Engineer: The surface our nanobody covers is a largely helical face of small ribosomal subunit protein bS20 from Lysinibacillus sphaericus, where lysines stand among small and hydrophobic side chains.

The target is: MPNIKSAIKRVKVNEKANIANSQAKSAMRTTVKKAENAVAENAENKQELLQAAFKSLDKAASKGLIHKNAAARKKSRLAKKA

The starting binder is: EVQLVESGGGVVQPGRSLRLSCAASGFTSKYYIDHWVRQAPGKGLEWIGNIDDDGSAEYNPSLKSLVTISRDDSTNTLYLQMNSLRAEDTAIYYCARIDIIISSDDVEYKNYWGKGTLVTVSS

Folding the sequences together gives this model.
């Protein structure tokens, strides 16, 4: 059974990028969801979660995982609801 | 210290179902996402799906009808239910966790991987 590091080295660049992209998008979406829920519930930590969501969207856009315009629209919508 | 351990792999006949487990230990993060990924012999890694700490799941569209991801928070165990197994489902199955670390001025992601469990679908 190959170890995980060995398997990663043998993966084509496109296939490796797809796994990394899926995991990174999931992390960004979960971070945004936590902020949305905190705003809806008026949670005590909503500002901390909002800042994390803004940062996460910017990081995703800078890595090309989402378009910068999509990140800007989502941040604007989150800011309006806060 | 932190650890993910897959289990439940083995040899199964085509058409049967199988449930894989991934036991998580040593993790303290409040926010995280668990993933299942597989690698067939001679192939690249294929993302199966994920489930976050709230229980929300997402799936690879090509596999969505064949798999279900769940988690038991009382045992900190991630599950992958696979139905109607085919020879092409033969693979090493890995679980992975992404911890989401939030601080006052940043968000950080830490990835952890298990060692994998082999599933062989063979008549």

Analyst: None of these binders has been made or assayed, so structures and outcomes alike are predictions. Numbering is sequential along each chain, with no antibody scheme, and the parent is the best design so far.

Engineer: Before I put S56K on the order sheet, does it hurt binding?

Analyst: Yes, predicted binding suffers badly. The binder's S56, in CDR2, hydrogen-bonds to target K33, whereas the mutant has no reliable placement. The two lysines plausibly repel each other.

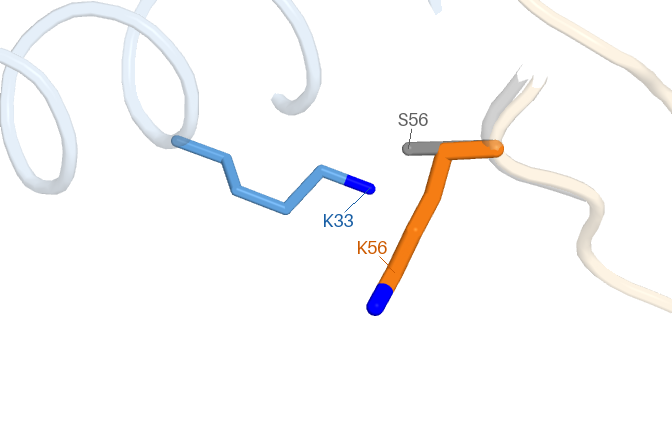
S56K beside target K33, with the old binder overlaid on the new pose, the old side chain gray, the new one orange and target residues blue. Here and below, any dashes link polar atoms that lie close in one sampled model; a bond that most other predictions lack is treated as absent in the text.

Engineer: Does the I33Q mutant bind more tightly than the parent?

Analyst: No, modelled binding is far weaker. In CDR1, I33 rests against target S26, A27 and T30, and with glutamine no dependable pose emerges. That patch seems to prefer a nonpolar partner.

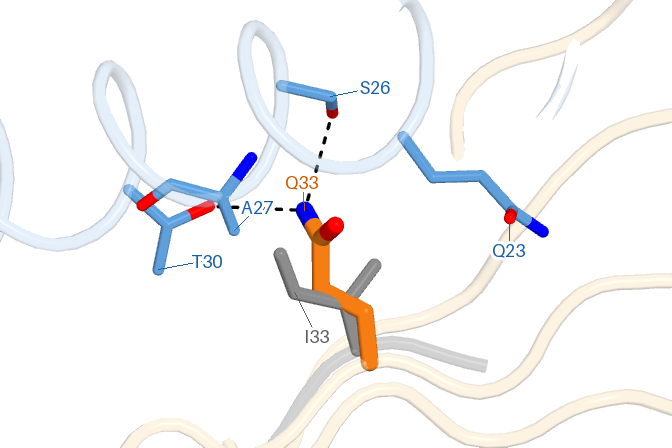
I33Q with target Q23, S26, A27 and T30.

Engineer: Does Y109W improve on the parent?

Analyst: No, predicted binding is on a par. This CDR3 tyrosine touches target A27 and hydrogen-bonds to target S56. Tryptophan reaches further, including to target M28 and K63, but that bond goes, as does binder D106's salt bridge to target K59. Gains and losses may cancel.

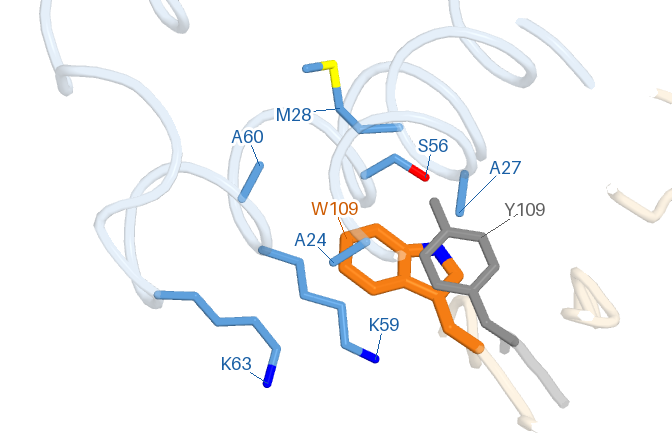
Y109W with target A27, M28, S56, K59 and K63.

Engineer: Would D54S hurt binding?

Analyst: Yes, computed binding suffers. In CDR2, D54 forms a salt bridge with target K34, while serine only grazes target K33 and K34. The missing charge is the likely cost.

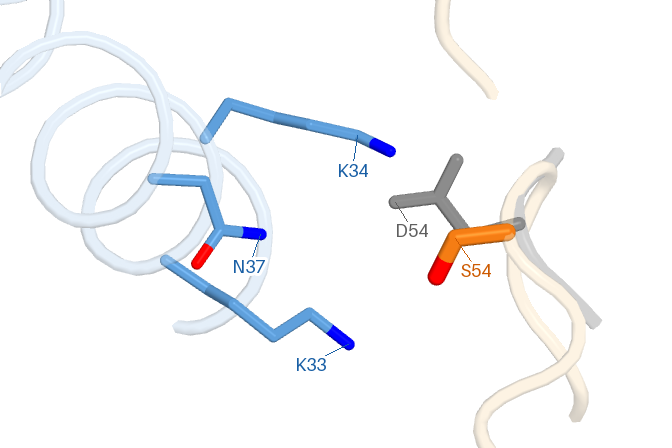
D54S with target K33, K34 and N37.

Engineer: Is D106N a tighter binder than the parent?

Analyst: No, predicted binding is probably weaker. A CDR3 salt bridge to target K59 becomes a hydrogen bond, and the neutral amide may hold that lysine less well.

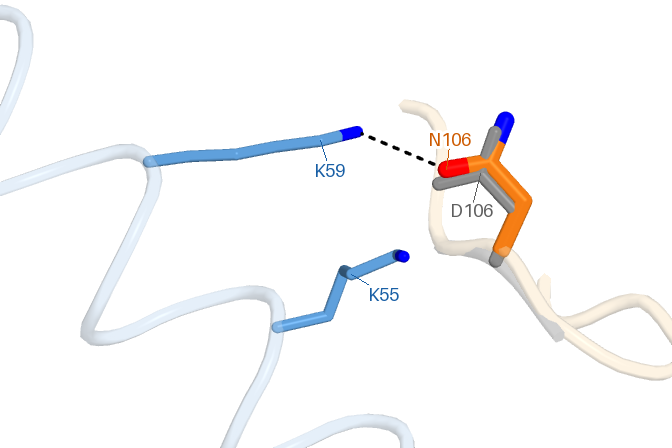
D106N with target K55 and K59.

Engineer: Does I33V+S56D improve binding?

Analyst: Yes, predicted binding improves, and this becomes the parent. Valine keeps the packing against target S26 and T30 but leaves A27, while aspartate turns the hydrogen bond to target K33 into a salt bridge. Binder D52 also gains a hydrogen bond to target T30. The charge pairing looks sensible, but neither edit can be credited alone.

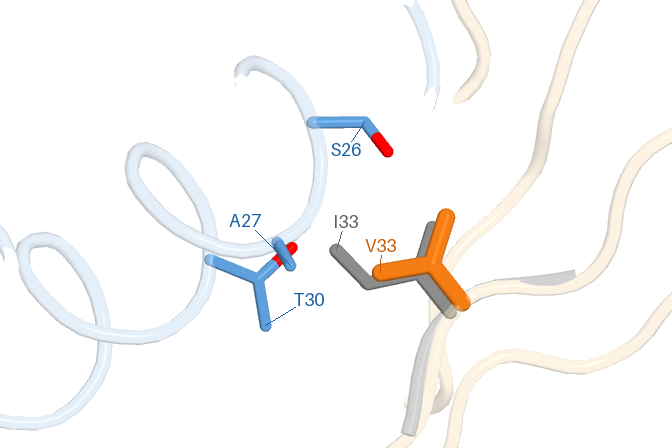
I33V with target S26, A27 and T30.

Engineer: Before I order Y31F+D53Q, does it hurt binding?

Analyst: Yes, a large loss is predicted. In the parent, CDR1's Y31 lies against target K34 and L49, and CDR2's D53 pairs with that lysine. With hydroxyl and charge both removed, the binder cannot be placed with confidence, and the blame cannot be divided.

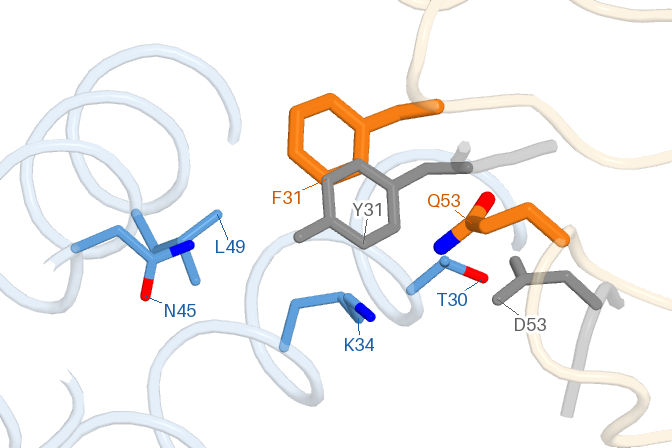
Y31F+D53Q with target T30, K34, N45 and L49.

Engineer: Does D105G bind more tightly than the parent?

Analyst: Yes, it is predicted to, and it is carried forward. The CDR3 aspartate only skims target K55, whereas glycine forms a hydrogen bond with target A52, backbone to backbone. Binder I102 gains target L49, and binder S104 gains a backbone hydrogen bond to target E48. The loop apparently settles closer to the helix.

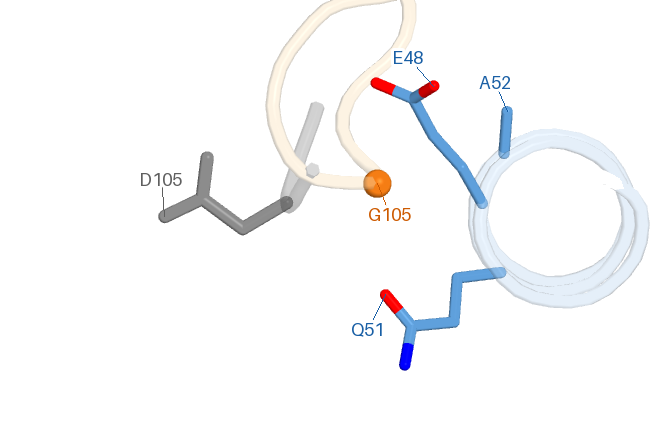
D105G with target E48, Q51 and A52.

Engineer: Is binding improved with S103E?

Analyst: No, modelled binding is on a par. Serine and glutamate alike make only glancing contact with target E48, so this CDR3 side chain seems to matter little.

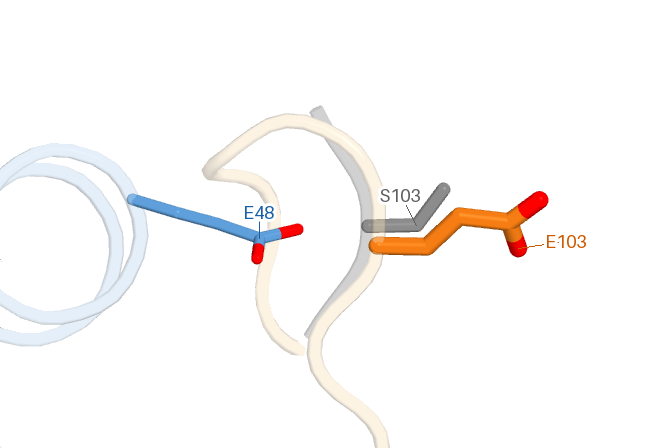
S103E with target E48.

Engineer: Does G105S hurt binding?

Analyst: Yes, predicted binding suffers. Serine merely brushes target Q51 and K55, and the backbone bond to target A52 disappears. Its loop neighbours lose their links to target E48 through S104, L49 through I102 and K55 through D106, suggesting a poorer fit across this stretch of CDR3.

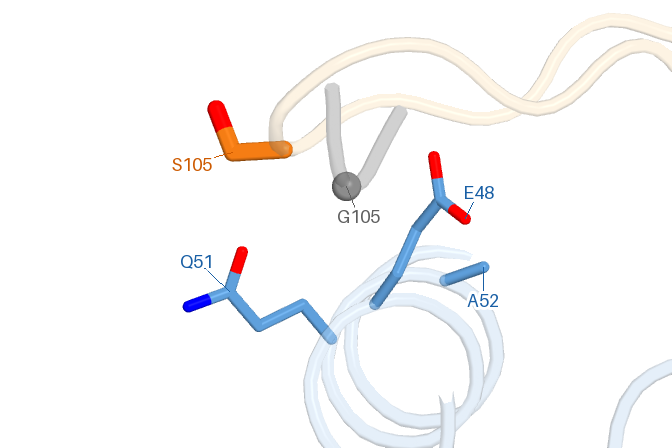
G105S with target E48, Q51 and A52.

Engineer: Does Y31W+D53E bind more tightly?

Analyst: No, computed binding is weaker. Tryptophan still meets target K34 and L49, and glutamate keeps the salt bridge to that lysine. Further away, binder D106 loses its bridge to target K55 and binder V107 leaves target A52. Either larger side chain might be shifting the binder.

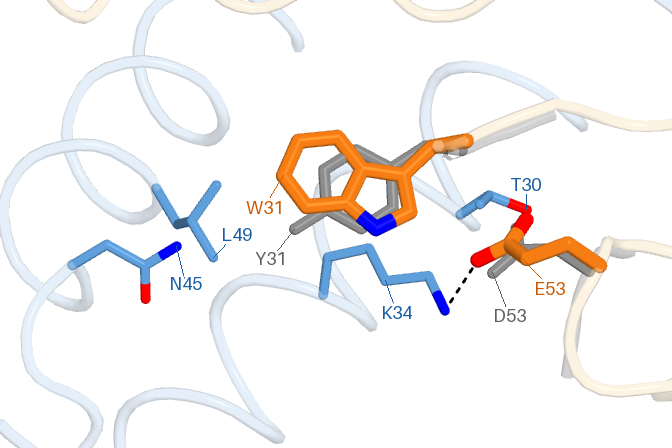
Y31W+D53E with target T30, K34, N45 and L49.

Engineer: Compared with the parent, is V33Q+I102E an improvement?

Analyst: No, predicted binding declines sharply, and the pose changes. Glutamine gives up valine's contact with target T30 and hydrogen-bonds to target S22. Binder residue 102 leaves target E48, L49 and A52 for a salt bridge with target K34. New polar bonds apparently cannot replace the nonpolar packing, though each edit's share is unknown.

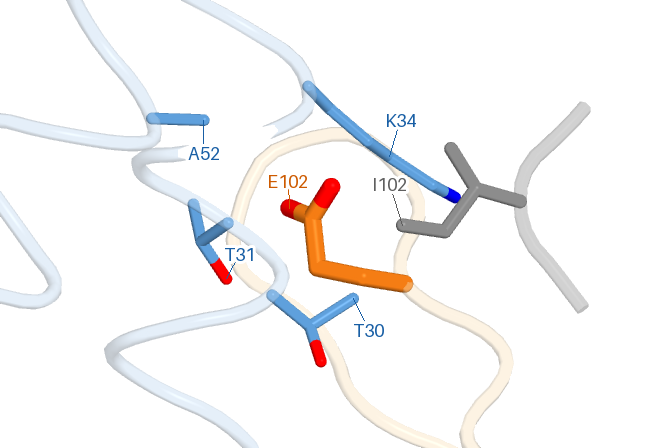
I102E with target T30, T31, K34 and A52, the old binder overlaid on the new pose.

Engineer: If I order I101L, does binding suffer?

Analyst: No, the prediction is essentially neutral. Neither side chain makes lasting contact with the target from this CDR3 position, which probably explains the tolerance.

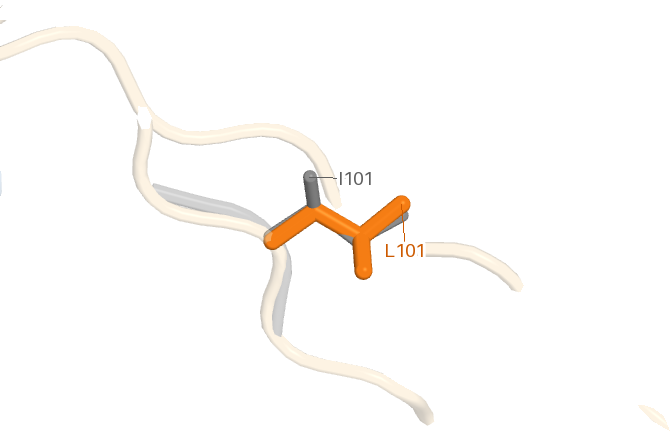
I101L, with no target residue near enough to draw.

Engineer: Does S104K tighten binding?

Analyst: No, modelled binding is essentially unchanged. The hydrogen bond to target E48 involves the backbone and survives the swap, so the side chain appears secondary.

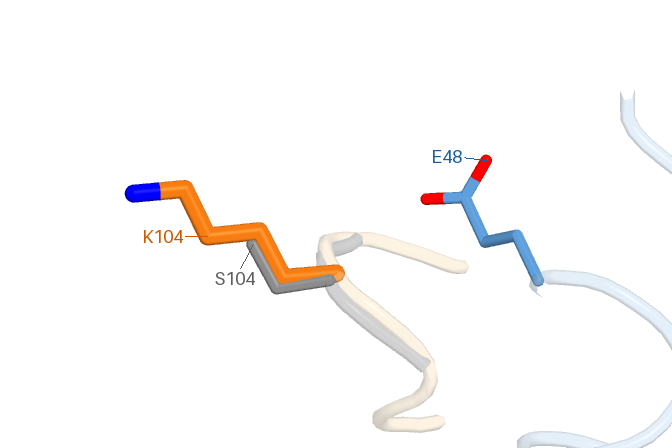
S104K with target E48.

Engineer: Does I98T improve on the parent?

Analyst: Yes, predicted binding improves slightly, making this the new parent. In CDR3, isoleucine sits against target Q23, while the smaller threonine hardly reaches target Q23 or A27. Binder N50 takes over from H35 in hydrogen-bonding to target S26, and bonds to target T31 and Q23 are lost. The contacts do not clearly explain the gain.

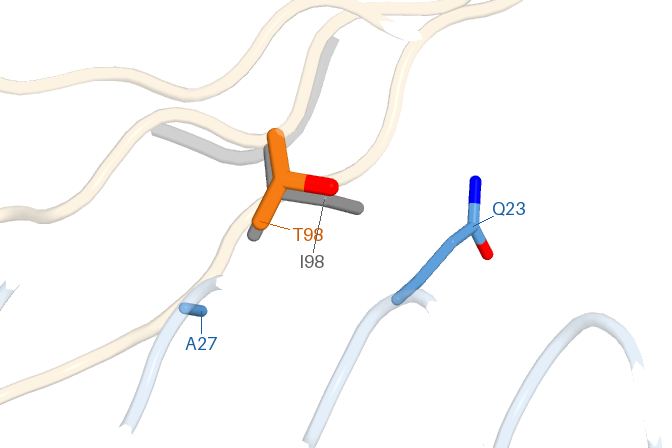
I98T with target Q23 and A27.

Engineer: Would D53Y hurt binding?

Analyst: Yes, computed binding suffers. Tyrosine trades the salt bridge with target K34 for packing against target T30, and binder D54 loses its bridge to that lysine too. A ring seems a poor substitute for charge here.

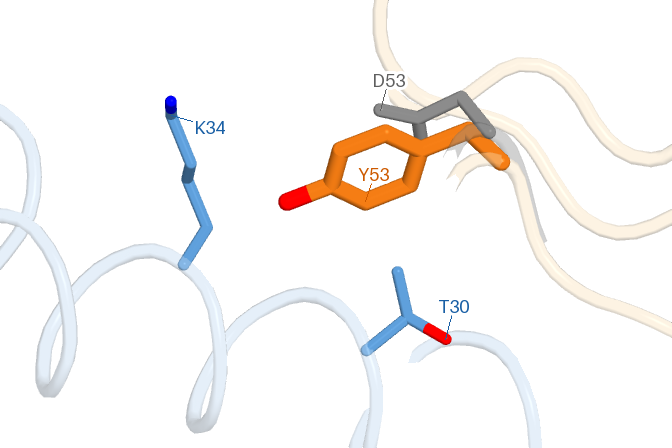
D53Y with target T30 and K34.

Engineer: Does H35T bind more tightly than the parent?

Analyst: No, predicted binding is about the same. The CDR1 histidine leans on target Q23, which threonine scarcely reaches, so that contact may contribute little.

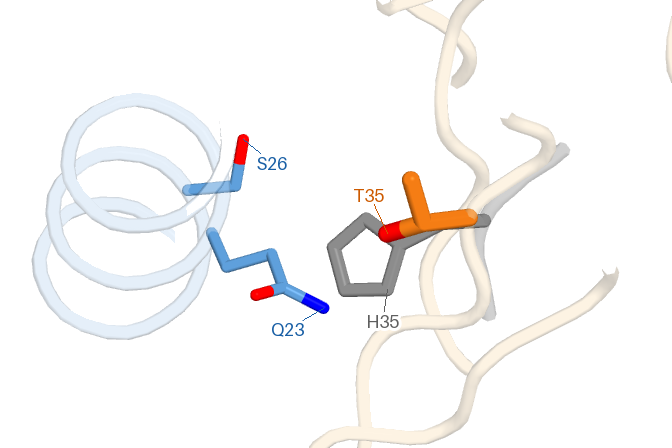
H35T with target Q23 and S26.

Engineer: Is binding improved with G105Q?

Analyst: No, modelled binding is on a par. Glycine's bond to target A52 gives way to a backbone hydrogen bond with target K55. Binder I102 and S104 lose the same contacts as with serine, but the new bond may compensate, so small size alone cannot explain this position.

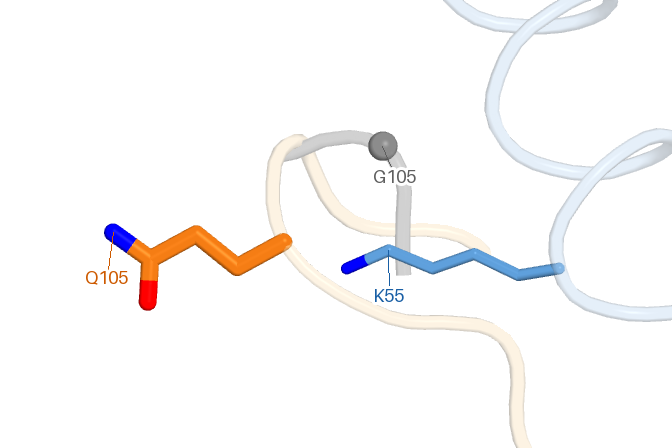
G105Q with target K55, the old binder overlaid on the new pose.

Engineer: Before I100M goes on the order sheet, does it hurt binding?

Analyst: Yes, predicted binding suffers greatly. Both CDR3 side chains contact target A27 and T30, but with methionine, binder V33 leaves target S26, binder D52 loses its hydrogen bond to target T30, and binder D54 stops packing against target K33. The longer chain may unseat the neighbouring loops.

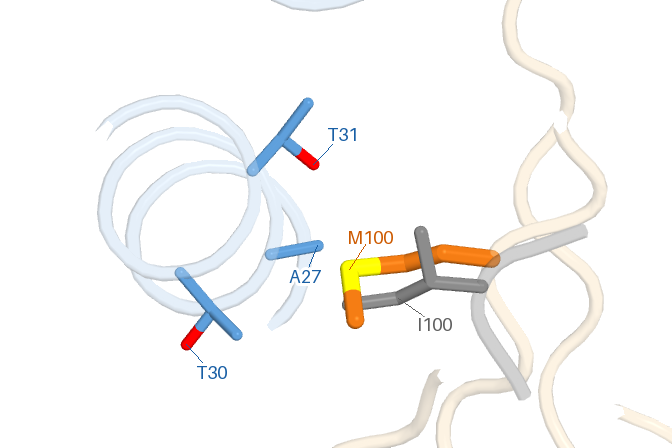
I100M with target A27, T30 and T31.

Engineer: Which design is best overall?

Analyst: The one carrying I33V+S56D+I98T+D105G. It is predicted to bind far better than the starting binder, with a confidently modelled interface.

Its sequence is: EVQLVESGGGVVQPGRSLRLSCAASGFTSKYYVDHWVRQAPGKGLEWIGNIDDDGDAEYNPSLKSLVTISRDDSTNTLYLQMNSLRAEDTAIYYCARTDIIISSGDVEYKNYWGKGTLVTVSS

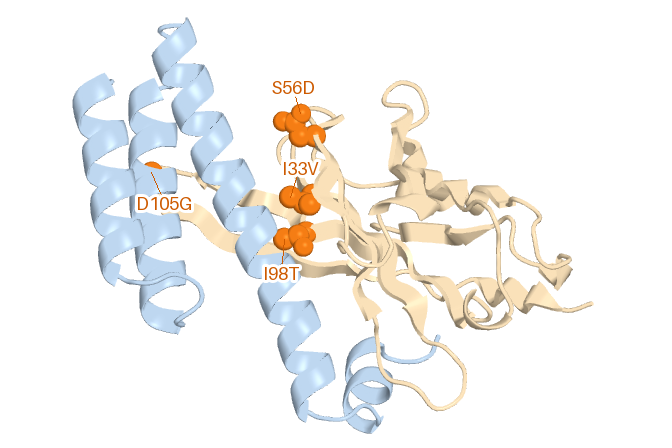
The whole final complex, with the target pale blue, the binder pale orange and side chains that differ from the start as orange spheres.

Engineer: What does this target want from a binder?

Analyst: The predictions favor an acidic CDR2, with D52, D53, D54 and D56 around target K33 and K34, and binder E58 paired with target R29. Beside that cluster they favor compact, branched nonpolar side chains, V33 and I100, over target S26, A27 and T30, while binder Y31 covers target K34 and L49.

In the favored CDR3, I102 and V107 pack around target A52, S104 and G105 make backbone hydrogen bonds, D106 pairs with a target lysine, and Y109 offers an aromatic ring. Threonine has a slight edge at binder position 98, and binder positions 35, 101, 103 and 104 tolerate the swaps tried.

The predictions argue against lysine at binder position 56, removing the charge at 53 or 54, glutamine at 33, methionine at 100 and serine at 105. They also suggest caution with larger side chains, which can keep their own contacts while others are lost elsewhere.